# Designing a minibinder against a Rhizobiaceae thioesterase

Target thioesterase: MTERRPTERRQAFAWFTAVSLRWNDIDIFGHVNNARYYEFFDSTVLGFLHQKELGLGRDGGAMVVVENGCRFHREIIFTDRLEMGLRVESIGTSSVRYRLAAFLNGSDEATADGHFIHVFLDAASKRPAPFPASLRAHLESIMTLPASGVAHG

Starting binder: MSENKEEYELLKRKFENSLSVHTDAAKKVKGKIENGEEPKEEDLEVVLMMSKALAKIAKRMSELHEKIAAE

Predicted starting complex, target first:
Amino acid sequence: MTERRPTERRQAFAWFTAVSLRWNDIDIFGHVNNARYYEFFDSTVLGFLHQKELGLGRDGGAMVVVENGCRFHREIIFTDRLEMGLRVESIGTSSVRYRLAAFLNGSDEATADGHFIHVFLDAASKRPAPFPASLRAHLESIMTLPASGVAHG
Amino acid sequence: MSENKEEYELLKRKFENSLSVHTDAAKKVKGKIENGEEPKEEDLEVVLMMSKALAKIAKRMSELHEKIAAE
């Protein structure tokens, strides 16, 4: 049995970016669709990755999505200001799990949340490979980890 | 419905179908990696191909979204 995941809160996230929303008849006819959430999550993660020159692309290898999921708690409308929060939940040798959440209009509770799992693929072999050190350090900088193991009062 | 809106809806369905195919292969790849095993080449090829397809579809949908918003 899987317990229901609590609503995400802003304080759980380490990195944020604003998302420009444009809505029209197509999106208003229904709820935000899977393609729009995929785009929001993908662009948020890519924005974080591109903050530093990590050598991704061409000769540096690639990050590919191997899992995604989204929970939507409230509709997003044209006038909303959307911020996306990002954290790393866990990181392995060649894979990383991100948690993402959408916050409307300065709210501390997420309107939507979800995850991506990326796998790093070597540029030459196109197969899973260990994260390069700089990429791993960048990912770890937004990991939600317990204190370093040294007790602080 | 405009031609741009028709294309957008078609691409939305293509995105959903491509995501389904991607998800099936991606689950197998993820499972192998989590177990310290090597993914099957065929599954990895599907993940790579469909990842490119999803990005291309999403980009075109974003471009159409802008055109439709201007109508």

All structures and binding effects described here are computed predictions, not measurements.

## Variant 1

Problem: What happens with asparagine in place of Thr23 and glycine in place of Ala26, both in the binder's first helix?

Solution: Computed binding goes up, making this the current lead. Thr23 has no steady partner, whereas asparagine meets target Glu67 and hydrogen-bonds to the backbone of target Asn68. Gly26 nearly loses touch with target Val66, but binder His22 and Val47 now reach it. Glycine may let the helix sit closer, though neither mutation is tested alone.

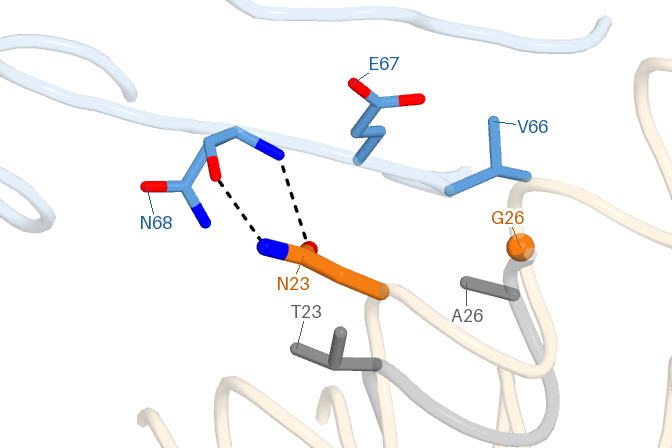
Asn23 and Gly26 near target Val66, Glu67 and Asn68, with old side chains gray, new ones orange and target residues blue. These views use one predicted model apiece and draw its polar contacts as dashes; the text counts only contacts that most of the models share.

## Variant 2

Problem: Does methionine in place of His65, in the second helix, matter?

Solution: Predicted binding is about the same, so the lead stays. Methionine still touches target Asn24 but gives up histidine's hydrogen bond to that backbone and its contact with target Ile26. A new hydrogen bond from binder Ser62 to target Arg22 may compensate.

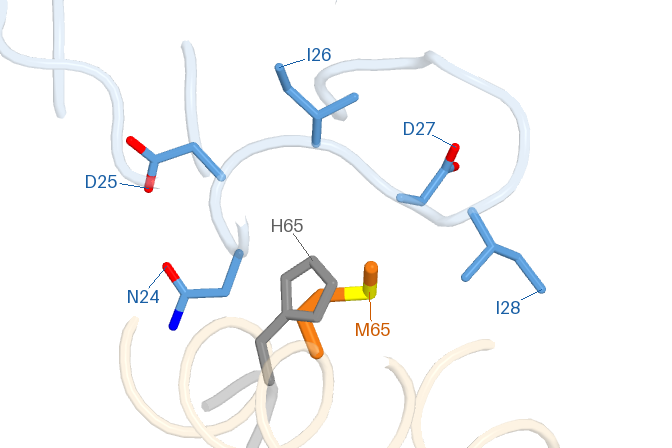
Methionine in place of His65, beside target residues Asn24 to Ile28.

## Variant 3

Problem: How does tyrosine fare in place of Met61, in the second helix?

Solution: It comes out behind in the prediction and is dropped. Methionine rests against target Ala35; tyrosine keeps that contact and adds target Asn33. The contacts do not explain the loss, though a rigid ring may fit less well than a flexible chain.

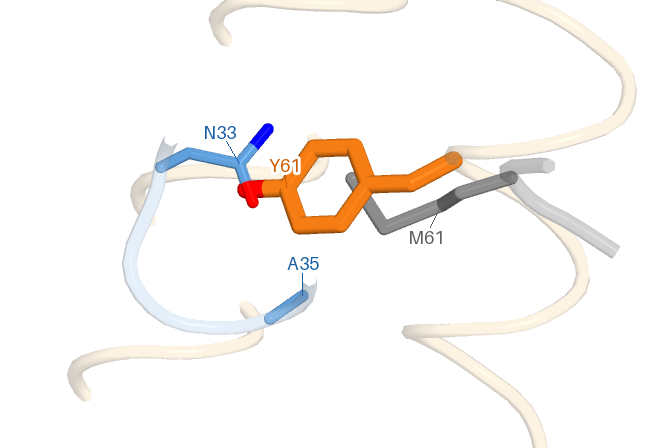
Tyrosine in place of Met61, near target Asn33 and Ala35.

## Variant 4

Problem: What about alanine in place of Gly26, with isoleucine in place of Leu44 in the second helix?

Solution: Predicted affinity falls, and neither is kept. Isoleucine meets target Arg127 as leucine does. Alanine regains target Val66, but binder Asn23 loses target Glu67 and bonds to the Asn68 side chain instead of its backbone. The methyl group may hold the helix away, although isoleucine could share the blame.

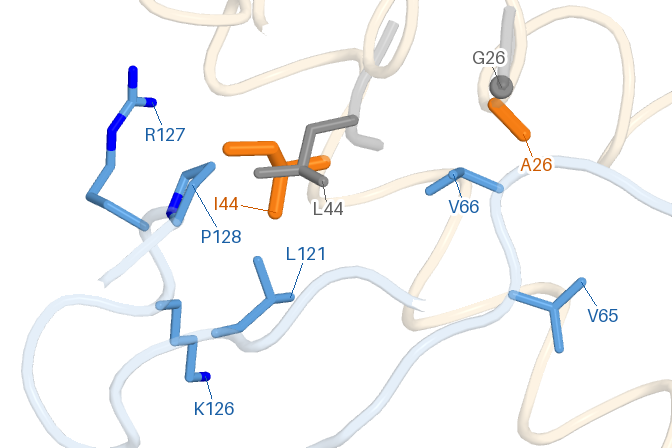
Ala26 and Ile44, with target Val66, Arg127 and their neighbors.

## Variant 5

Problem: What does leucine do in place of Ala58, in the second helix?

Solution: This variant is predicted to bind more tightly and becomes the current lead. Alanine reaches only target Glu39, while leucine also covers target Ala35 and Tyr38. Binder Leu19 meets Tyr38 too. The larger nonpolar side chain probably fills space left empty against this target helix.

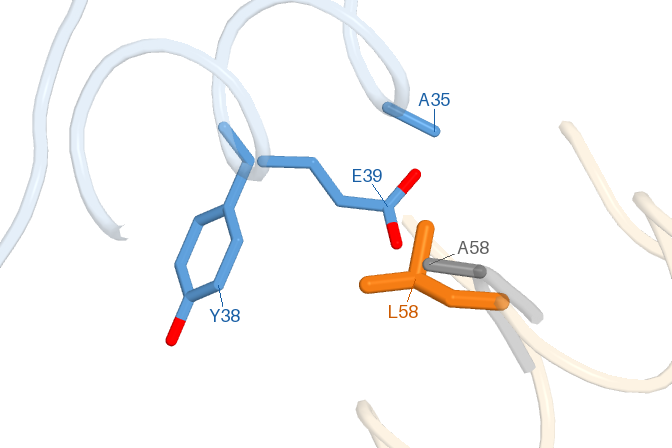
Leucine in place of Ala58, with target Ala35, Tyr38 and Glu39.

## Variant 6

Problem: What follows from aspartate in place of Asn23 and lysine in place of Leu44?

Solution: Computed binding goes down sharply, and the pair is discarded. No reliable bound arrangement emerges, so new contacts cannot be read. Aspartate lacks the amide hydrogens that Asn23 can offer the target's Asn68 backbone, and might repel target Glu67. Lysine brings positive charge near target Lys126. Either could contribute.

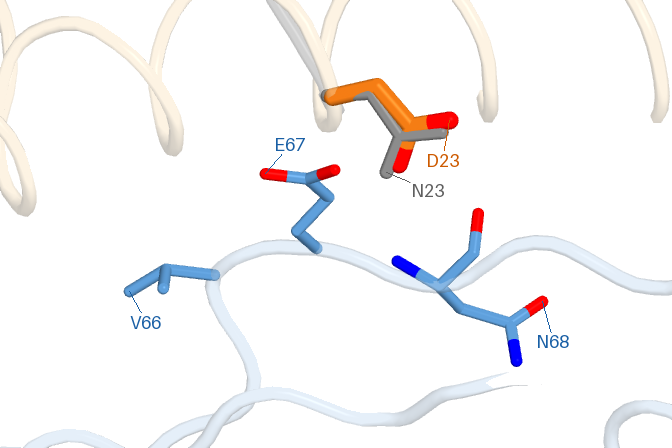
Aspartate in place of Asn23, laid onto the earlier design's pose near target Val66, Glu67 and Asn68.

## Variant 7

Problem: How does the binder respond to glutamine in place of Glu9, in the first helix, and tryptophan in place of Met61?

Solution: Predicted binding is weaker, so the lead stands. Position 9 loosens its contact with target Phe29, and tryptophan trades target Ala35 for Asn33. Binder Lys12 also loses its salt bridge to target Asp27. Together with variant 3, this suggests that rings suit position 61 poorly.

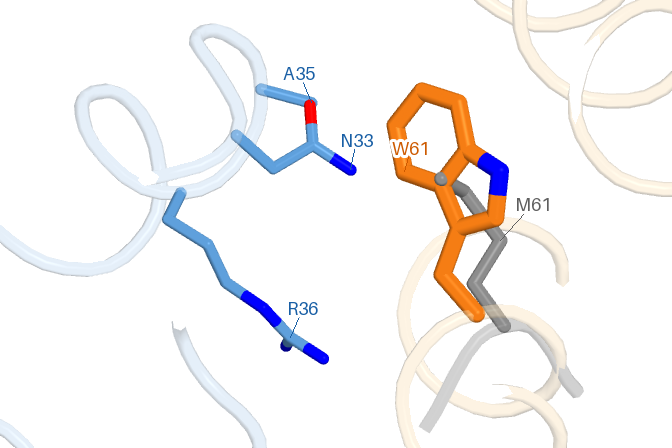
Tryptophan in place of Met61, near target Asn33, Ala35 and Arg36.

## Variant 8

Problem: What is the effect of tyrosine in place of Leu58?

Solution: Predicted affinity falls steeply, and leucine stays. Tyrosine retains target Glu39 but loses Ala35 and Tyr38, the contacts leucine had added. The space apparently takes a branched aliphatic chain much better than a long, flat ring.

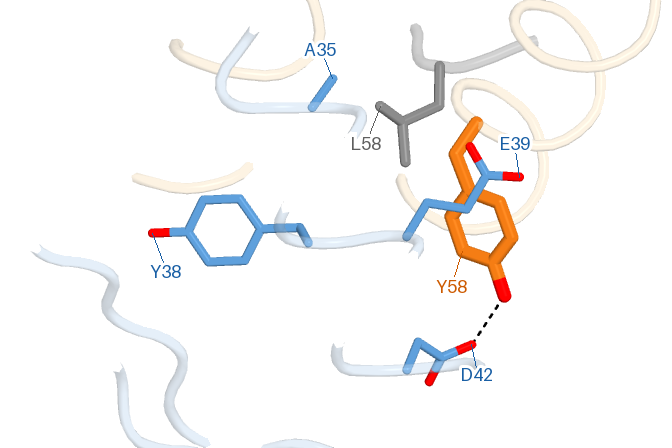
Tyrosine in place of Leu58, with target Ala35, Tyr38, Glu39 and Asp42.

## Variant 9

Problem: What results from tryptophan in place of Tyr8, in the first helix, and alanine in place of Val47, in the second?

Solution: The pair comes out far behind in the prediction and is dropped. Tyr8 touches target Asp27 and hydrogen-bonds to Asn33; tryptophan, lacking the hydroxyl, only grazes Asn33. Alanine loses valine's hold on target Val66. Separate patches suffer, so the cost cannot be assigned to one mutation.

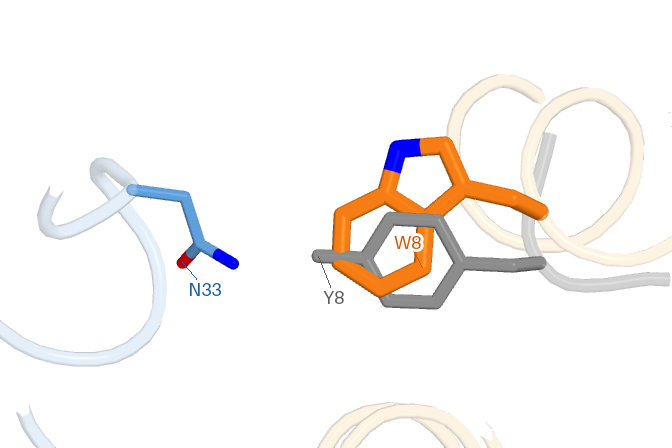
Tryptophan in place of Tyr8 near target Asn33, with the old binder laid onto the new pose.

## Variant 10

Problem: Does glutamine in place of His65 make a difference?

Solution: Computed binding hardly moves, and histidine is retained. Glutamine hydrogen-bonds to target Arg22, Asn24 and Asp25 but gives up contacts with Trp23, Ile26 and Asp27. Polar contacts here may merely replace bonds to water, which would fit methionine's similar showing.

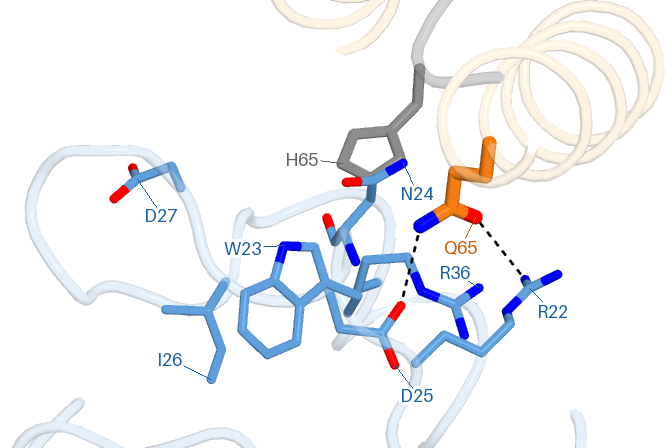
Glutamine in place of His65, with target Arg22 to Asp27 and Arg36.

## Variant 11

Problem: What about tyrosine in place of Phe15, in the first helix, and methionine in place of Leu58?

Solution: The variant is predicted to bind more weakly and is set aside. Tyrosine keeps phenylalanine's contacts with target Ala35 and Tyr38. Methionine exchanges target Tyr38 for Arg36, and binder Met61 loses Ala35. Looser coverage of this patch is a plausible cause, though the added hydroxyl may also cost something.

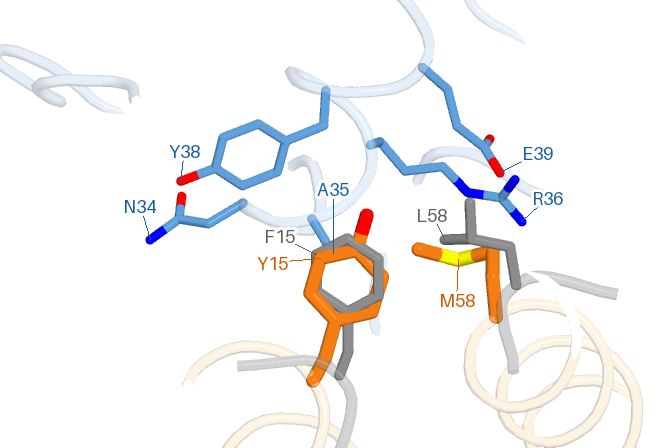
Tyr15 and Met58, with target Asn34, Ala35, Arg36, Tyr38 and Glu39.

## Variant 12

Problem: What happens with leucine in place of His22 and leucine in place of Lys30, both in the first helix?

Solution: Predicted binding is much stronger, and this becomes the current lead. Leu22 gives up histidine's hydrogen bond to the target's Val65 backbone but stays against Val66. Leu30 forfeits lysine's salt bridge to target Glu67, sheds a like-charge encounter with Arg97, and covers Val66 as well as Ile117. Burying these nonpolar strand residues seems to outweigh the lost polar bonds, though each leucine's share is unknown.

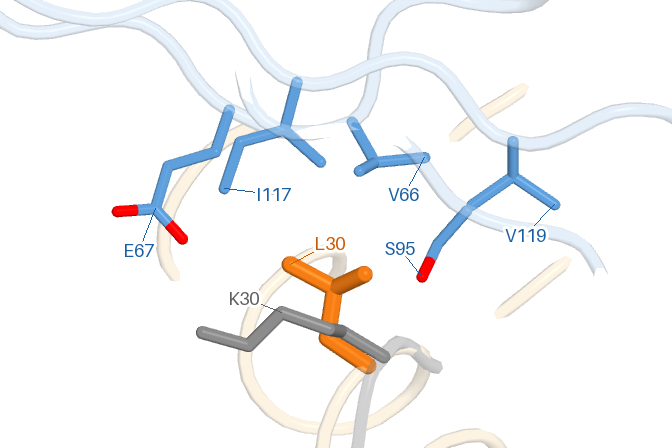
Leucine in place of Lys30, with target Val66, Glu67, Ser95, Ile117 and Val119.

## Variant 13

Problem: How does the second helix take phenylalanine in place of Leu48 and phenylalanine in place of Leu54?

Solution: Computed binding drops a long way, so both leucines remain. Position 48 keeps target Val64 but loses Leu121, and position 54 now only brushes target Tyr38 and Asn68. Binder Val47 also leaves target Val66. One or both rings may be too bulky for a close fit.

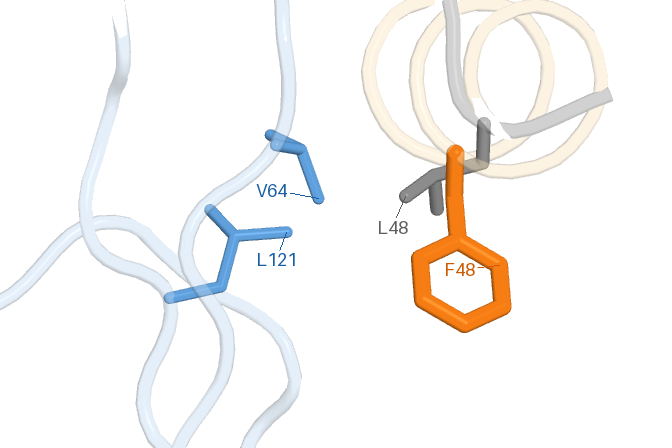
Phenylalanine in place of Leu48, near target Val64 and Leu121.

## Variant 14

Problem: What does proline do in place of Leu54?

Solution: Predicted affinity falls sharply, and proline is dropped. It still meets target Tyr38, but binder Leu48 loses target Val64, Met61 loses Ala35, and Tyr8 loses its hydrogen bond to Asn33. Proline cannot donate a backbone hydrogen bond, so a distorted helix could explain these scattered losses.

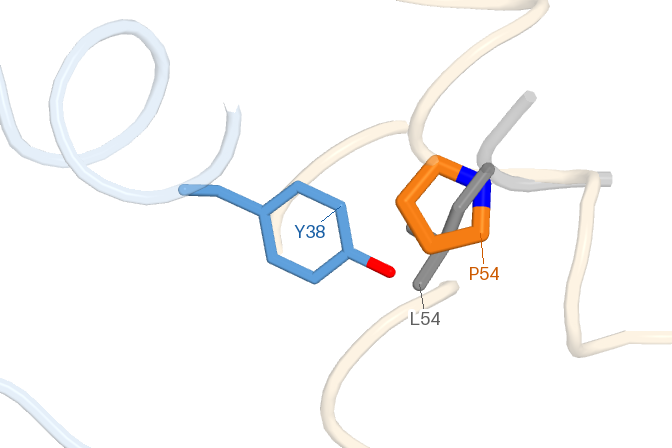
Proline in place of Leu54, beside target Tyr38.

## Variant 15

Problem: What comes of lysine in place of Tyr8 and lysine in place of Leu30?

Solution: Predicted binding is weaker, and neither is adopted. Lys8 hydrogen-bonds to the target's Asn24 backbone instead of Asn33. Lys30 restores the salt bridge to target Glu67, but sits near positive Arg97 again and loses Val66. This fits a nonpolar preference at position 30 without isolating it.

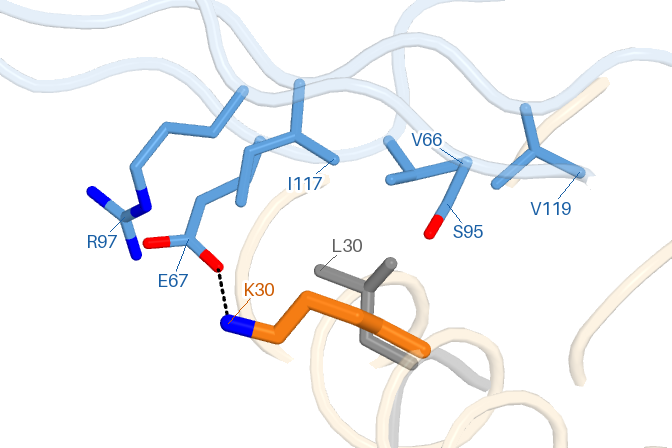
Lysine in place of Leu30, with target Val66, Glu67, Arg97, Ile117 and their neighbors.

## Variant 16

Problem: How does glutamine in place of Leu22 fare alongside glutamine in place of Leu54?

Solution: The pair comes out behind in the prediction, leaving the lead unchanged. Gln22 exchanges contact with target Val66 for a hydrogen bond to the Val65 backbone. Gln54 leaves target Tyr38 and finds no steady partner, and binder Leu58 loses Tyr38 too. The new polar bonding apparently cannot repay the lost nonpolar burial.

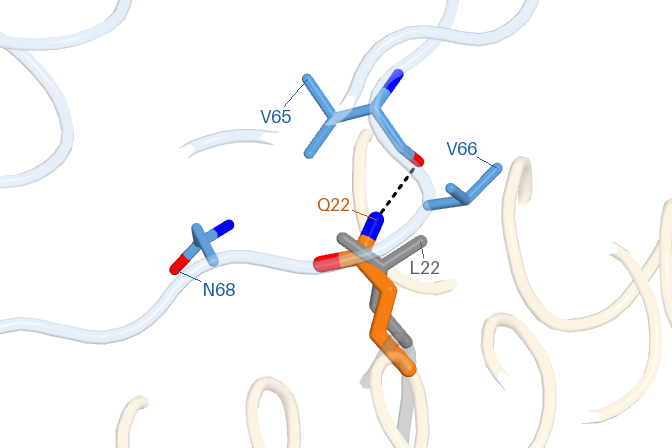
Glutamine in place of Leu22, near target Val65, Val66 and Asn68.

## Variant 17

Problem: What about phenylalanine in place of Glu38, in the binder's loop, and phenylalanine in place of Leu58?

Solution: Computed binding goes down heavily, and both are discarded. The prediction settles on no trustworthy placement for the binder. In the lead, Glu38 only skims target Arg127, while Leu58 covers target Ala35, Tyr38 and Glu39. Variant 8 makes the ring at position 58 the likelier cause.

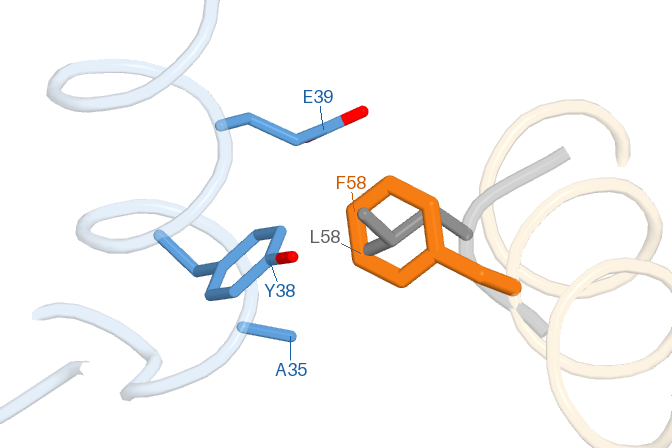
Phenylalanine in place of Leu58, laid onto the earlier design's pose near target Ala35, Tyr38 and Glu39.

## Variant 18

Problem: What does lysine in place of Leu44 do on its own?

Solution: The variant is predicted to bind more weakly, so leucine stays. Leucine lies against target Arg127, whereas lysine hydrogen-bonds to the backbone of target Lys126. Another positive charge probably suits this basic loop poorly.

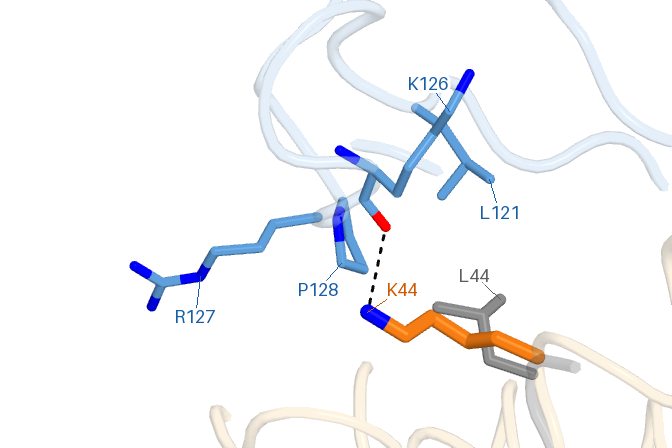
Lysine in place of Leu44, with target Leu121, Lys126, Arg127 and Pro128.

## Variant 19

Problem: What follows from leucine in place of Ile33, in the first helix, and valine in place of Pro39, in the loop?

Solution: Predicted affinity is essentially unchanged, and the lead stands. Leucine meets target Val119 and Pro128 just as isoleucine does. Valine keeps proline's contact with target Pro128 and adds a backbone hydrogen bond to Arg127. This edge seems to tolerate similar nonpolar residues.

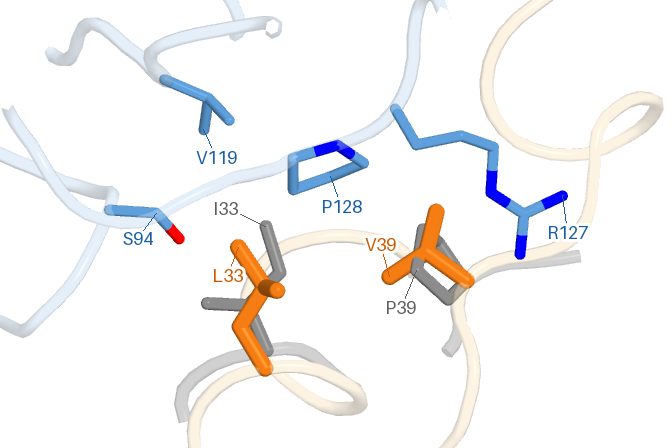
Leu33 and Val39, with target Ser94, Val119, Arg127 and Pro128.

## The best design

Variant 12 is the best overall, with a confidently modelled interface and far stronger predicted binding than the start. It carries the mutations to Leu22, Asn23, Gly26, Leu30 and Leu58.

Final binder: MSENKEEYELLKRKFENSLSVLNDAGKKVLGKIENGEEPKEEDLEVVLMMSKALAKILKRMSELHEKIAAE

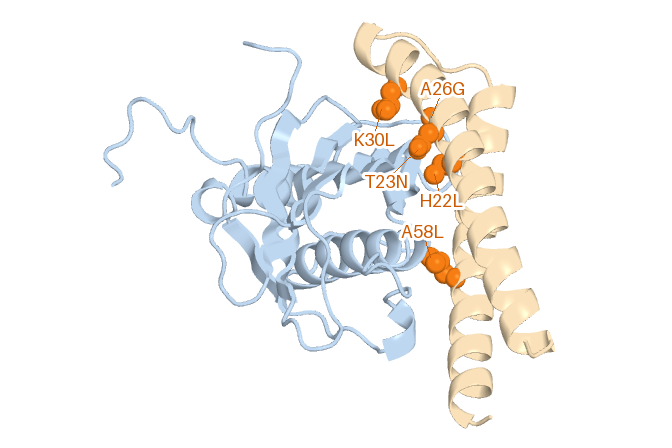
The final complex, with the target pale blue, the binder pale orange and side chains that differ from the start as orange spheres.

## What this target wants

The predictions favor nonpolar coverage of two patches. On the target's strands, binder Leu22, Leu30, Ile33, Val47 and Leu48 cover Val64, Val66, Ile117, Val119 and Leu121. On the target's helix, binder Phe15, Leu19, Leu54, Leu58 and Met61 cover Ala35 and Tyr38. Leucine at position 58 is the clearest individual gain.

The favored designs also keep binder Asn23 bonded to the target's Asn68 backbone, with glycine nearby at 26, and binder Tyr8 bonded to target Asn33, though these residues are only changed in pairs. Binder position 65 accepts histidine, methionine or glutamine, and positions 33 and 39 tolerate a modest nonpolar swap.

The predictions argue against rings at binder positions 58 and 61, proline at 54 and lysine at 44. Less directly, they disfavor rings at 48 and 54, and giving up nonpolar contact at 22, 30 or 54 for a polar side chain.